A nanobody against primosomal replication protein N: notes on one design run

The target is primosomal replication protein N from Betaproteobacteria, a single-stranded DNA-binding protein that helps restart stalled DNA replication. The site poses a mixed chemical problem. Its strands offer a greasy patch, I53 and F55 with H97 beside it, close to the acidic residues E28 and E30. The loops around them carry D15 and a basic stretch with R88, K89 and R92, and R18 adds another positive charge. A binder has to cover the greasy part while placing its own charges and polar groups sensibly around the rim. Every structure and every outcome described here was computed, and none was measured at the bench.

Target sequence: MNNRLQLSAVVIARDSLRYTPAGIAAVEFELEHRSTQTEADAARLVQLNLQAISFGAVALQVMALPLGAPSGEPGQQIQFEGFLAPARKGARLSVFHVTAVLGEPAAS

The binder is a nanobody, numbered sequentially along the chain shown, so its numbers differ from the usual antibody schemes.

Starting nanobody: DVQLVESGGGLVQAGGSLRVSCAASGRTSDVLRMGWFRQAPGKEREFVAAILWDFGIMYYADSVKGRFTISRDSAKNTVYLQMNSLKPEDTAVYYCAARTSGPIPGYDEERKYDYWGQGTQVTVSS

Folding the sequences together gives this model.
Amino acid sequence: MNNRLQLSAVVIARDSLRYTPAGIAAVEFELEHRSTQTEADAARLVQLNLQAISFGAVALQVMALPLGAPSGEPGQQIQFEGFLAPARKGARLSVFHVTAVLGEPAAS
Amino acid sequence: DVQLVESGGGLVQAGGSLRVSCAASGRTSDVLRMGWFRQAPGKEREFVAAILWDFGIMYYADSVKGRFTISRDSAKNTVYLQMNSLKPEDTAVYYCAARTSGPIPGYDEERKYDYWGQGTQVTVSS
Repeated sequence: MNNRLQLSAVVIARDSLRYTPAGIAAVEFELEHRSTQTEADAARLVQLNLQAISFGAVALQVMALPLGAPSGEPGQQIQFEGFLAPARKGARLSVFHVTAVLGEPAAS
Repeated sequence: DVQLVESGGGLVQAGGSLRVSCAASGRTSDVLRMGWFRQAPGKEREFVAAILWDFGIMYYADSVKGRFTISRDSAKNTVYLQMNSLKPEDTAVYYCAARTSGPIPGYDEERKYDYWGQGTQVTVSS
């Protein structure tokens, strides 16, 4: 069964790079997504924030990304791929586990 | 709906060790990160250490790195702070804090923690 989310977003907050007890690089960060979506033939402005985490080489890639300002203003969004999981077993809050940075969107 | 109870504070001589504990109860499955802050008389509360619950990622203030160790016992929903090589400057009330909601970054920002314990006094004599 698929659990694959792709999302264009700006990294608006990021903790320092750390390591799991097993020695795997890890970074906790926050993503902000902004878009206009079409739903039932109506335009819908979407702004959402997601908690995210990455491990290993992807964590290093995330550490190198530009950090945007938290605001309602649009920023340059980068495409991310990963999966959603509870923040911990039994938690209601989901975290976006980013497993790939797909790159910058095309210049408009 | 999360309660935090600290224990283990006390009086200790400089160079000594002490372990403080914080037991979480209530809706503990929502606890994402737990941390320790401390406040000395006349000073602002400052960050000491934090642990991200699920993955065990640990953070320390520079002033305690190499001397203090944070750890957790998932079965007991308890975090520990092992304090070694204690200095008089470590004298403070030590507060346990928990984060249950919102964005994960900000491990050292007290406003990012939703629940707080009552504190436990640690006194280091010279």

In the starting model, the first binding loop (CDR1) lay near the target's R88 and E28, the second (CDR2) ran from R88 to the greasy patch and R18, and the third (CDR3) reached Q51, E30 and D15.

The first mutant was F55->Y/I104->L/P105->T. In CDR2, F55 sat against the target's I53, F55 and H97. In CDR3, I104 touched E28, Q51 and V95, while P105 touched A13, R14, F29 and E30. Predicted binding was stronger, and all three edits were carried forward. Y55 kept the greasy contacts and added an H-bond to H97, L104 kept its neighbors and gained a backbone H-bond to Q51, and T105 now met D15, E28 and F29. R33 of the binder lost its salt bridge with D15. Tyrosine's added polar group probably suited the edge of the patch, though the three edits can't be separated.

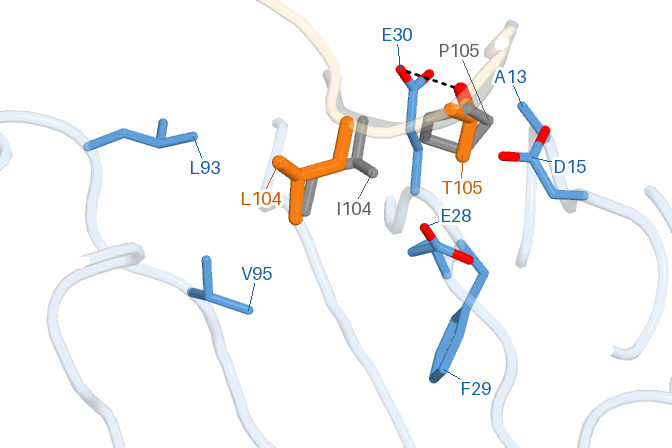
Close-up of P105->T and I104->L, with the old side chains in gray, the new ones in orange, and target residues including D15, E28, F29 and V95 in blue. Throughout, dashed lines are the polar contacts of just the one model drawn; only those that persist from model to model count as bonds in the text.

Next came S29->D/Y55->G/G106->N. S29 lay against G90 of the target, Y55 held the patch and H97, and G106 made a backbone H-bond to D15. This mutant was a far poorer predicted binder, and the model no longer gave a trustworthy placement on the target, so there are no new contacts to read. Glycine has no side chain to cover a greasy patch, which may be part of the trouble, but the other two edits could have contributed. The best design so far stayed as it was.

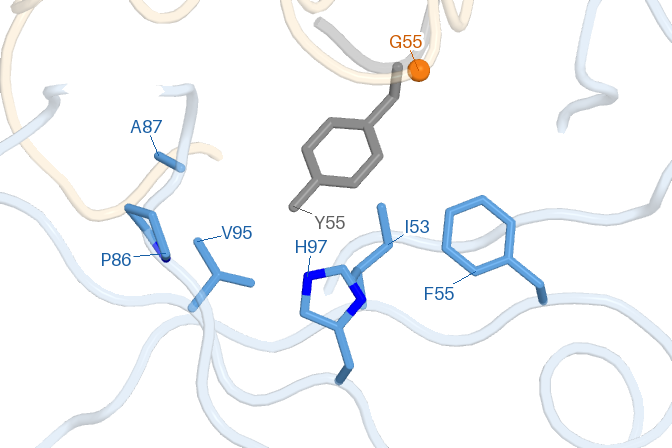
Close-up of Y55->G, with target residues including I53, F55 and H97.

L104->D was tried alone. L104 touched the target's E28, Q51 and V95 and made its backbone H-bond to Q51. Predicted binding fell a long way, again without a reliable pose, and the edit was dropped. The likely reason is charge: aspartate puts a negative group where a greasy one had been, next to the target's own acidic E28.

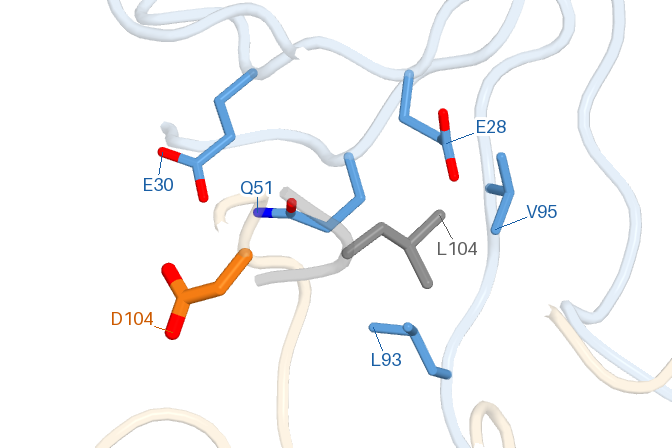
L104->D laid onto the earlier design's pose, with target residues including E28, E30, Q51 and V95.

The mutant D30->Y/T105->P/Y107->Q altered two loops. D30 in CDR1 formed a salt bridge with the target's R92, T105 touched D15, E28 and F29, and Y107 lay against D15 and H-bonded to R18. The result was a much weaker predicted binder whose position on the target was uncertain, and the best design so far was kept. Losing the negative charge opposite R92 may have hurt. Proline at 105 had been present in the starting design, so it is not ruled out by itself, and the blame can't be divided.

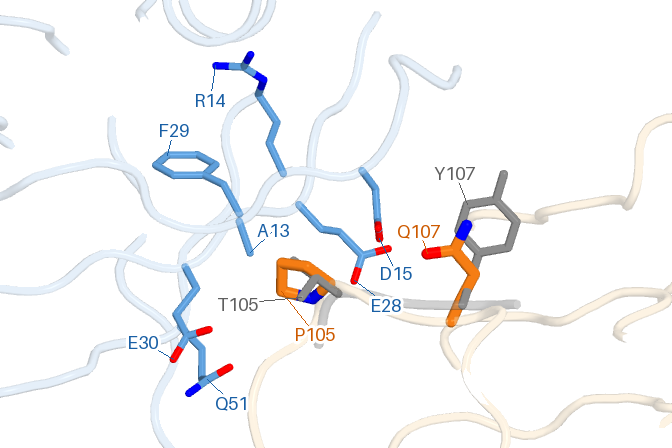
Close-up of T105->P and Y107->Q, with target residues including D15, E28, F29 and E30.

Y55->M/T105->I/Y107->H started from the same three contacts: Y55 on the patch with its H-bond to H97, T105 near D15, E28 and F29, and Y107 at D15 and R18. Predicted binding was about the same, so the edits were not adopted. M55 still covered I53, F55 and H97 but lost the H-bond. I105 touched A13, E28 and F29, and H107 both touched and H-bonded to D15. Elsewhere, Y59 reached D15, while L104 let go of E28 and V95 and G106 lost its backbone H-bond to D15. Gains and losses seem to have roughly cancelled.

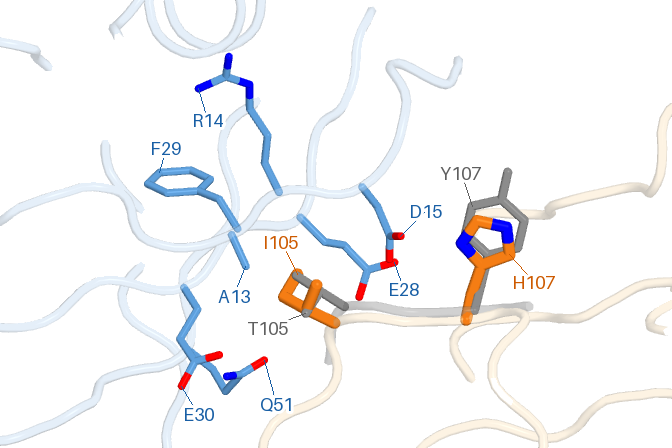
Close-up of T105->I and Y107->H, with target residues including A13, D15, E28 and F29.

In W53->V/Y55->H/L104->E, W53 had lain against the target's R88, Y55 on the greasy patch, and L104 near E28, Q51 and V95. This mutant was far worse in prediction, with no dependable placement, and the best design so far remained. Glutamate at 104 would bring a negative charge toward E28, a plausible cause, but two aromatic side chains were replaced at the same time.

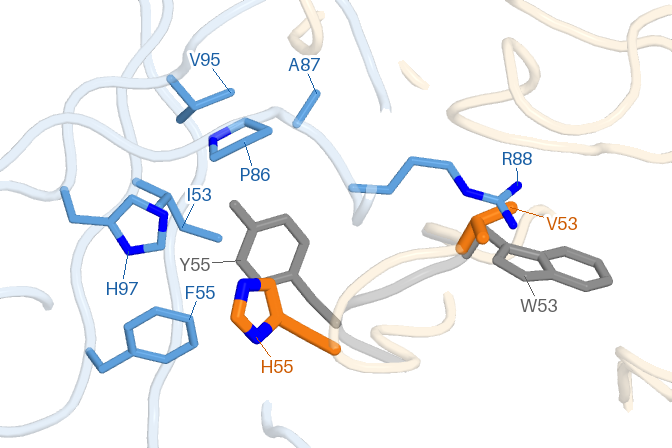
Close-up of Y55->H and W53->V, with target residues including I53, F55, R88 and H97.

G102->L was a single edit in CDR3. By this stage G102 only grazed the target's Q51 and L93. The mutant was a better predicted binder and became the best design so far. L102 made fuller contact with both residues, and the side chain of D54 picked up an H-bond to the backbone of K89. In exchange, L32 lost L93, and L104 lost E28 and V95. The simplest inference is that leucine supplied greasy bulk where glycine had none.

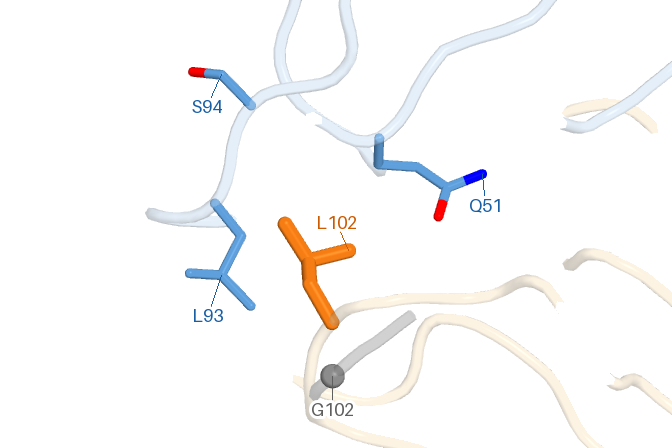
Close-up of G102->L, with target residues Q51, L93 and S94.

The mutant S101->Y/Y107->L came next. S101 was only in slight contact with the target's L93, and Y107 rested on D15. Predicted binding was far weaker, the pose could not be trusted, and neither edit was kept. Leucine has no polar group to offer acidic D15, which may matter, but the bulky tyrosine at 101 is an equally open suspect.

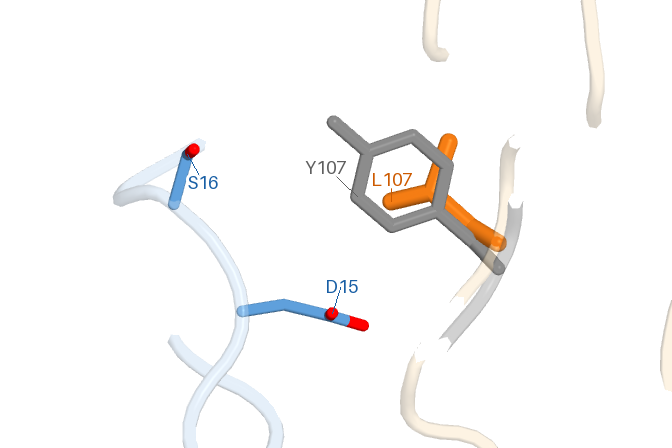
Close-up of Y107->L, with target residues D15 and S16.

I57->D tested one CDR2 position by itself. I57 packed against the target's R18 and A26. The mutant was a far poorer predicted binder, and its binding mode was lost from confident view, so the isoleucine stayed. An acid near R18 might look attractive on charge alone. The outcome suggests that greasy contact counts for more here.

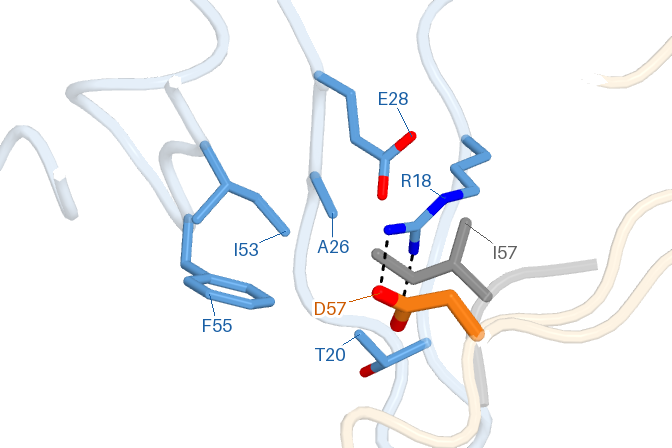
Close-up of I57->D, with target residues including R18, A26, E28 and F55.

L104->D was then repeated, this time with L102 in place. L104 now touched only Q51, besides its backbone H-bond to that residue. Predicted binding again dropped severely, with no pose to rely on, and the best design so far was unchanged. The new leucine next door did not make the acid tolerable, which fits a position that disfavors negative charge.

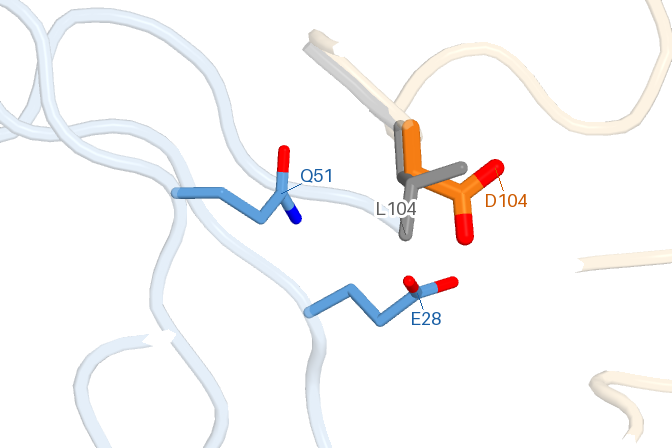
Close-up of L104->D, with target residues E28 and Q51.

R33->K/D54->S changed a charged residue in each of two loops. R33 held a salt bridge with the target's E28, while D54 lay against R88 and its side chain H-bonded to the backbone of K89. Predicted binding was far stronger, and both edits were carried forward. K33 kept the salt bridge with E28, and the side chain of S54 H-bonded to the backbone of A87 instead. L104 lost its packing on Q51. Lysine preserves the positive charge that E28 calls for, but these contacts don't explain so large a gain, nor which edit produced it.

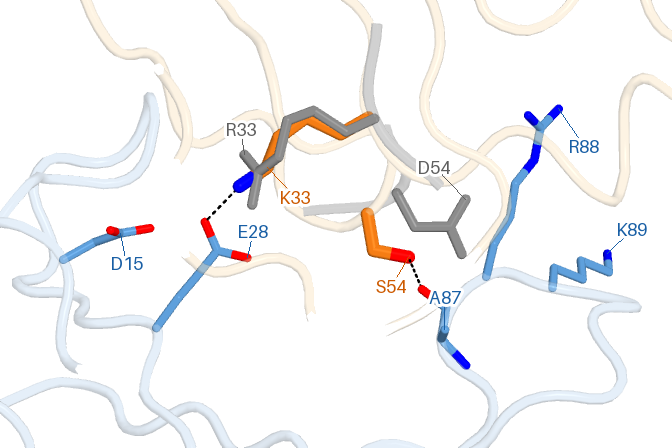
Close-up of D54->S and R33->K, with target residues including E28, A87, R88 and K89.

With G56->Y/L104->A, a CDR2 glycine that only brushed the target's P21 was changed together with L104, which by now held just its backbone H-bond to Q51. The mutant was a poorer predicted binder and was set aside. Y56 did pack on P21, A104 kept the H-bond and touched Q51, and S29 regained G90. Since the listed contacts mostly grew, they don't explain the loss; alanine's smaller greasy surface is one possibility.

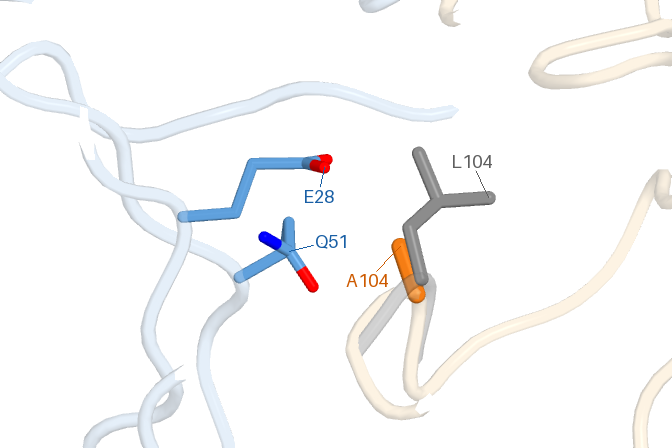
Close-up of L104->A, with target residues E28 and Q51.

V31->M/L104->V paired CDR1 with CDR3. V31 made a backbone H-bond to the target's R88, and L104 made its own to Q51. Predicted binding was weaker, and the best design so far stood. M31 kept its H-bond, but V104 now H-bonded through its backbone to E30 and packed on R14, D15, E28, F29 and E30. S29 gained G90 and L32 gained L93, while P103 lost E30 and T105 lost A13. K65 also moved out of its unfavorable closeness to R18. More contacts did not mean a better prediction; a greasy valine among so many charged residues may be poorly matched.

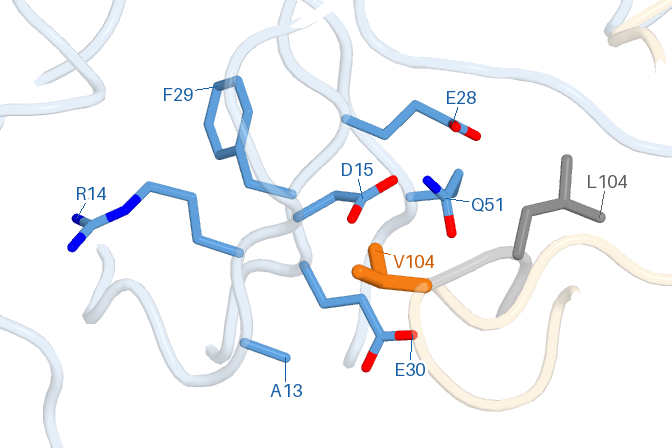
Close-up of L104->V, with target residues including D15, E28, F29, E30 and Q51.

V31->P/L104->F revisited the same pair, with the same two backbone H-bonds at the start. This mutant was far worse in prediction and was not kept. Both H-bonds survived, and F104 packed on E28, Q51 and V95. D30 touched R88 and T105 touched E28, but T28 lost its backbone H-bond to R88 and T105 lost A13. Proline restricts the backbone, which might be connected with the loss at T28, yet the contacts alone don't account for a drop this large.

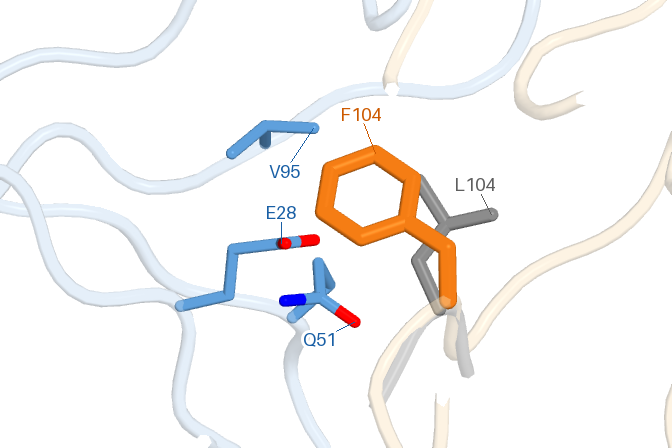
Close-up of L104->F, with target residues E28, Q51 and V95.

Y55->W swapped one aromatic residue for another. Y55 packed on the target's F55 and H97. Predicted binding was essentially unchanged, so the tyrosine was retained. W55 packed on the same two residues, which suggests that a large aromatic side chain is what this spot mainly asks for.

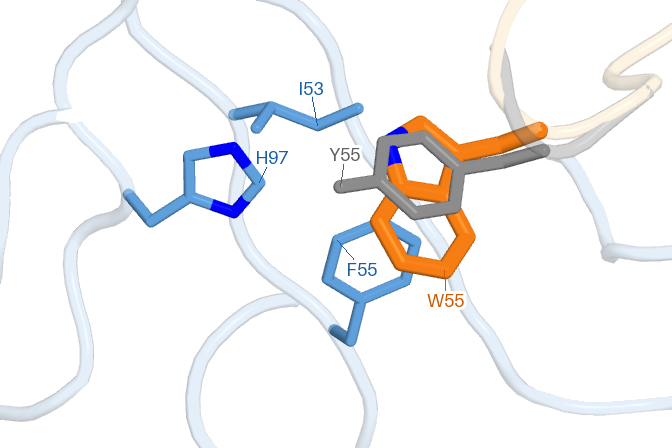
Close-up of Y55->W, with target residues I53, F55 and H97.

S54->E/G56->E placed two acids in CDR2. S54 H-bonded through its side chain to the backbone of A87, and G56 was barely in reach of P21. The mutant was a better predicted binder, and both edits were carried forward. E54 packed on R88 and H-bonded to the backbone of K89, while E56 packed on P21. I57 also gained T20, and M58 a backbone H-bond to R18. A negative charge beside basic R88 is a sensible match, though the share owed to E56 is unknown.

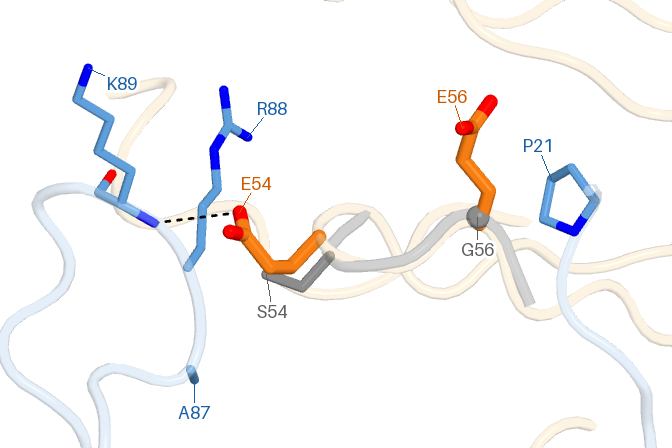
Close-up of S54->E and G56->E, with target residues P21, A87, R88 and K89.

That mutant is the overall best. It differs from the starting design by R33->K, D54->E, F55->Y, G56->E, G102->L, I104->L and P105->T, and its predicted binding is far stronger, in a pose the model holds with confidence.

Final nanobody: DVQLVESGGGLVQAGGSLRVSCAASGRTSDVLKMGWFRQAPGKEREFVAAILWEYEIMYYADSVKGRFTISRDSAKNTVYLQMNSLKPEDTAVYYCAARTSLPLTGYDEERKYDYWGQGTQVTVSS

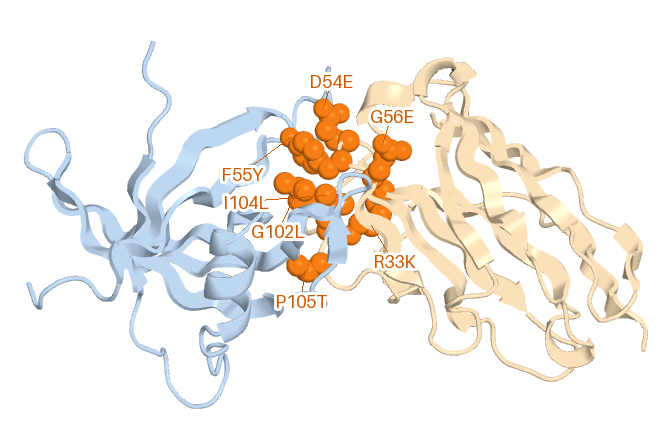
The whole final complex, with the target in pale blue, the binder in pale orange, and the side chains that differ from the start as orange spheres.

What this target wants, as far as the predictions go, is a greasy core with well-matched charges around it. Binder position 55 favors a large side chain on the target's F55 and H97: tyrosine and tryptophan came out level, methionine was tolerated in company, and glycine and histidine appeared only in mutants that failed badly. Position 57 should stay greasy, since aspartate alone was very damaging despite nearby R18. Position 104 favors leucine. Aspartate there failed twice on its own, and alanine, valine and phenylalanine all came with losses, though always beside a second edit. Position 102 gains from leucine over glycine, the clearest single improvement.

Around the rim, position 33 suits a positive charge facing E28, with lysine in the best design, and position 54 suits a glutamate near R88 and K89, though both rest on paired edits. Threonine at 105 and tyrosine at 107 serve the area around D15, but isoleucine and histidine there did about as well together. The predictions favor avoiding acids at 57 and 104, and they advise caution with proline at 31. They also warn against counting contacts: several mutants gained them and still came out worse.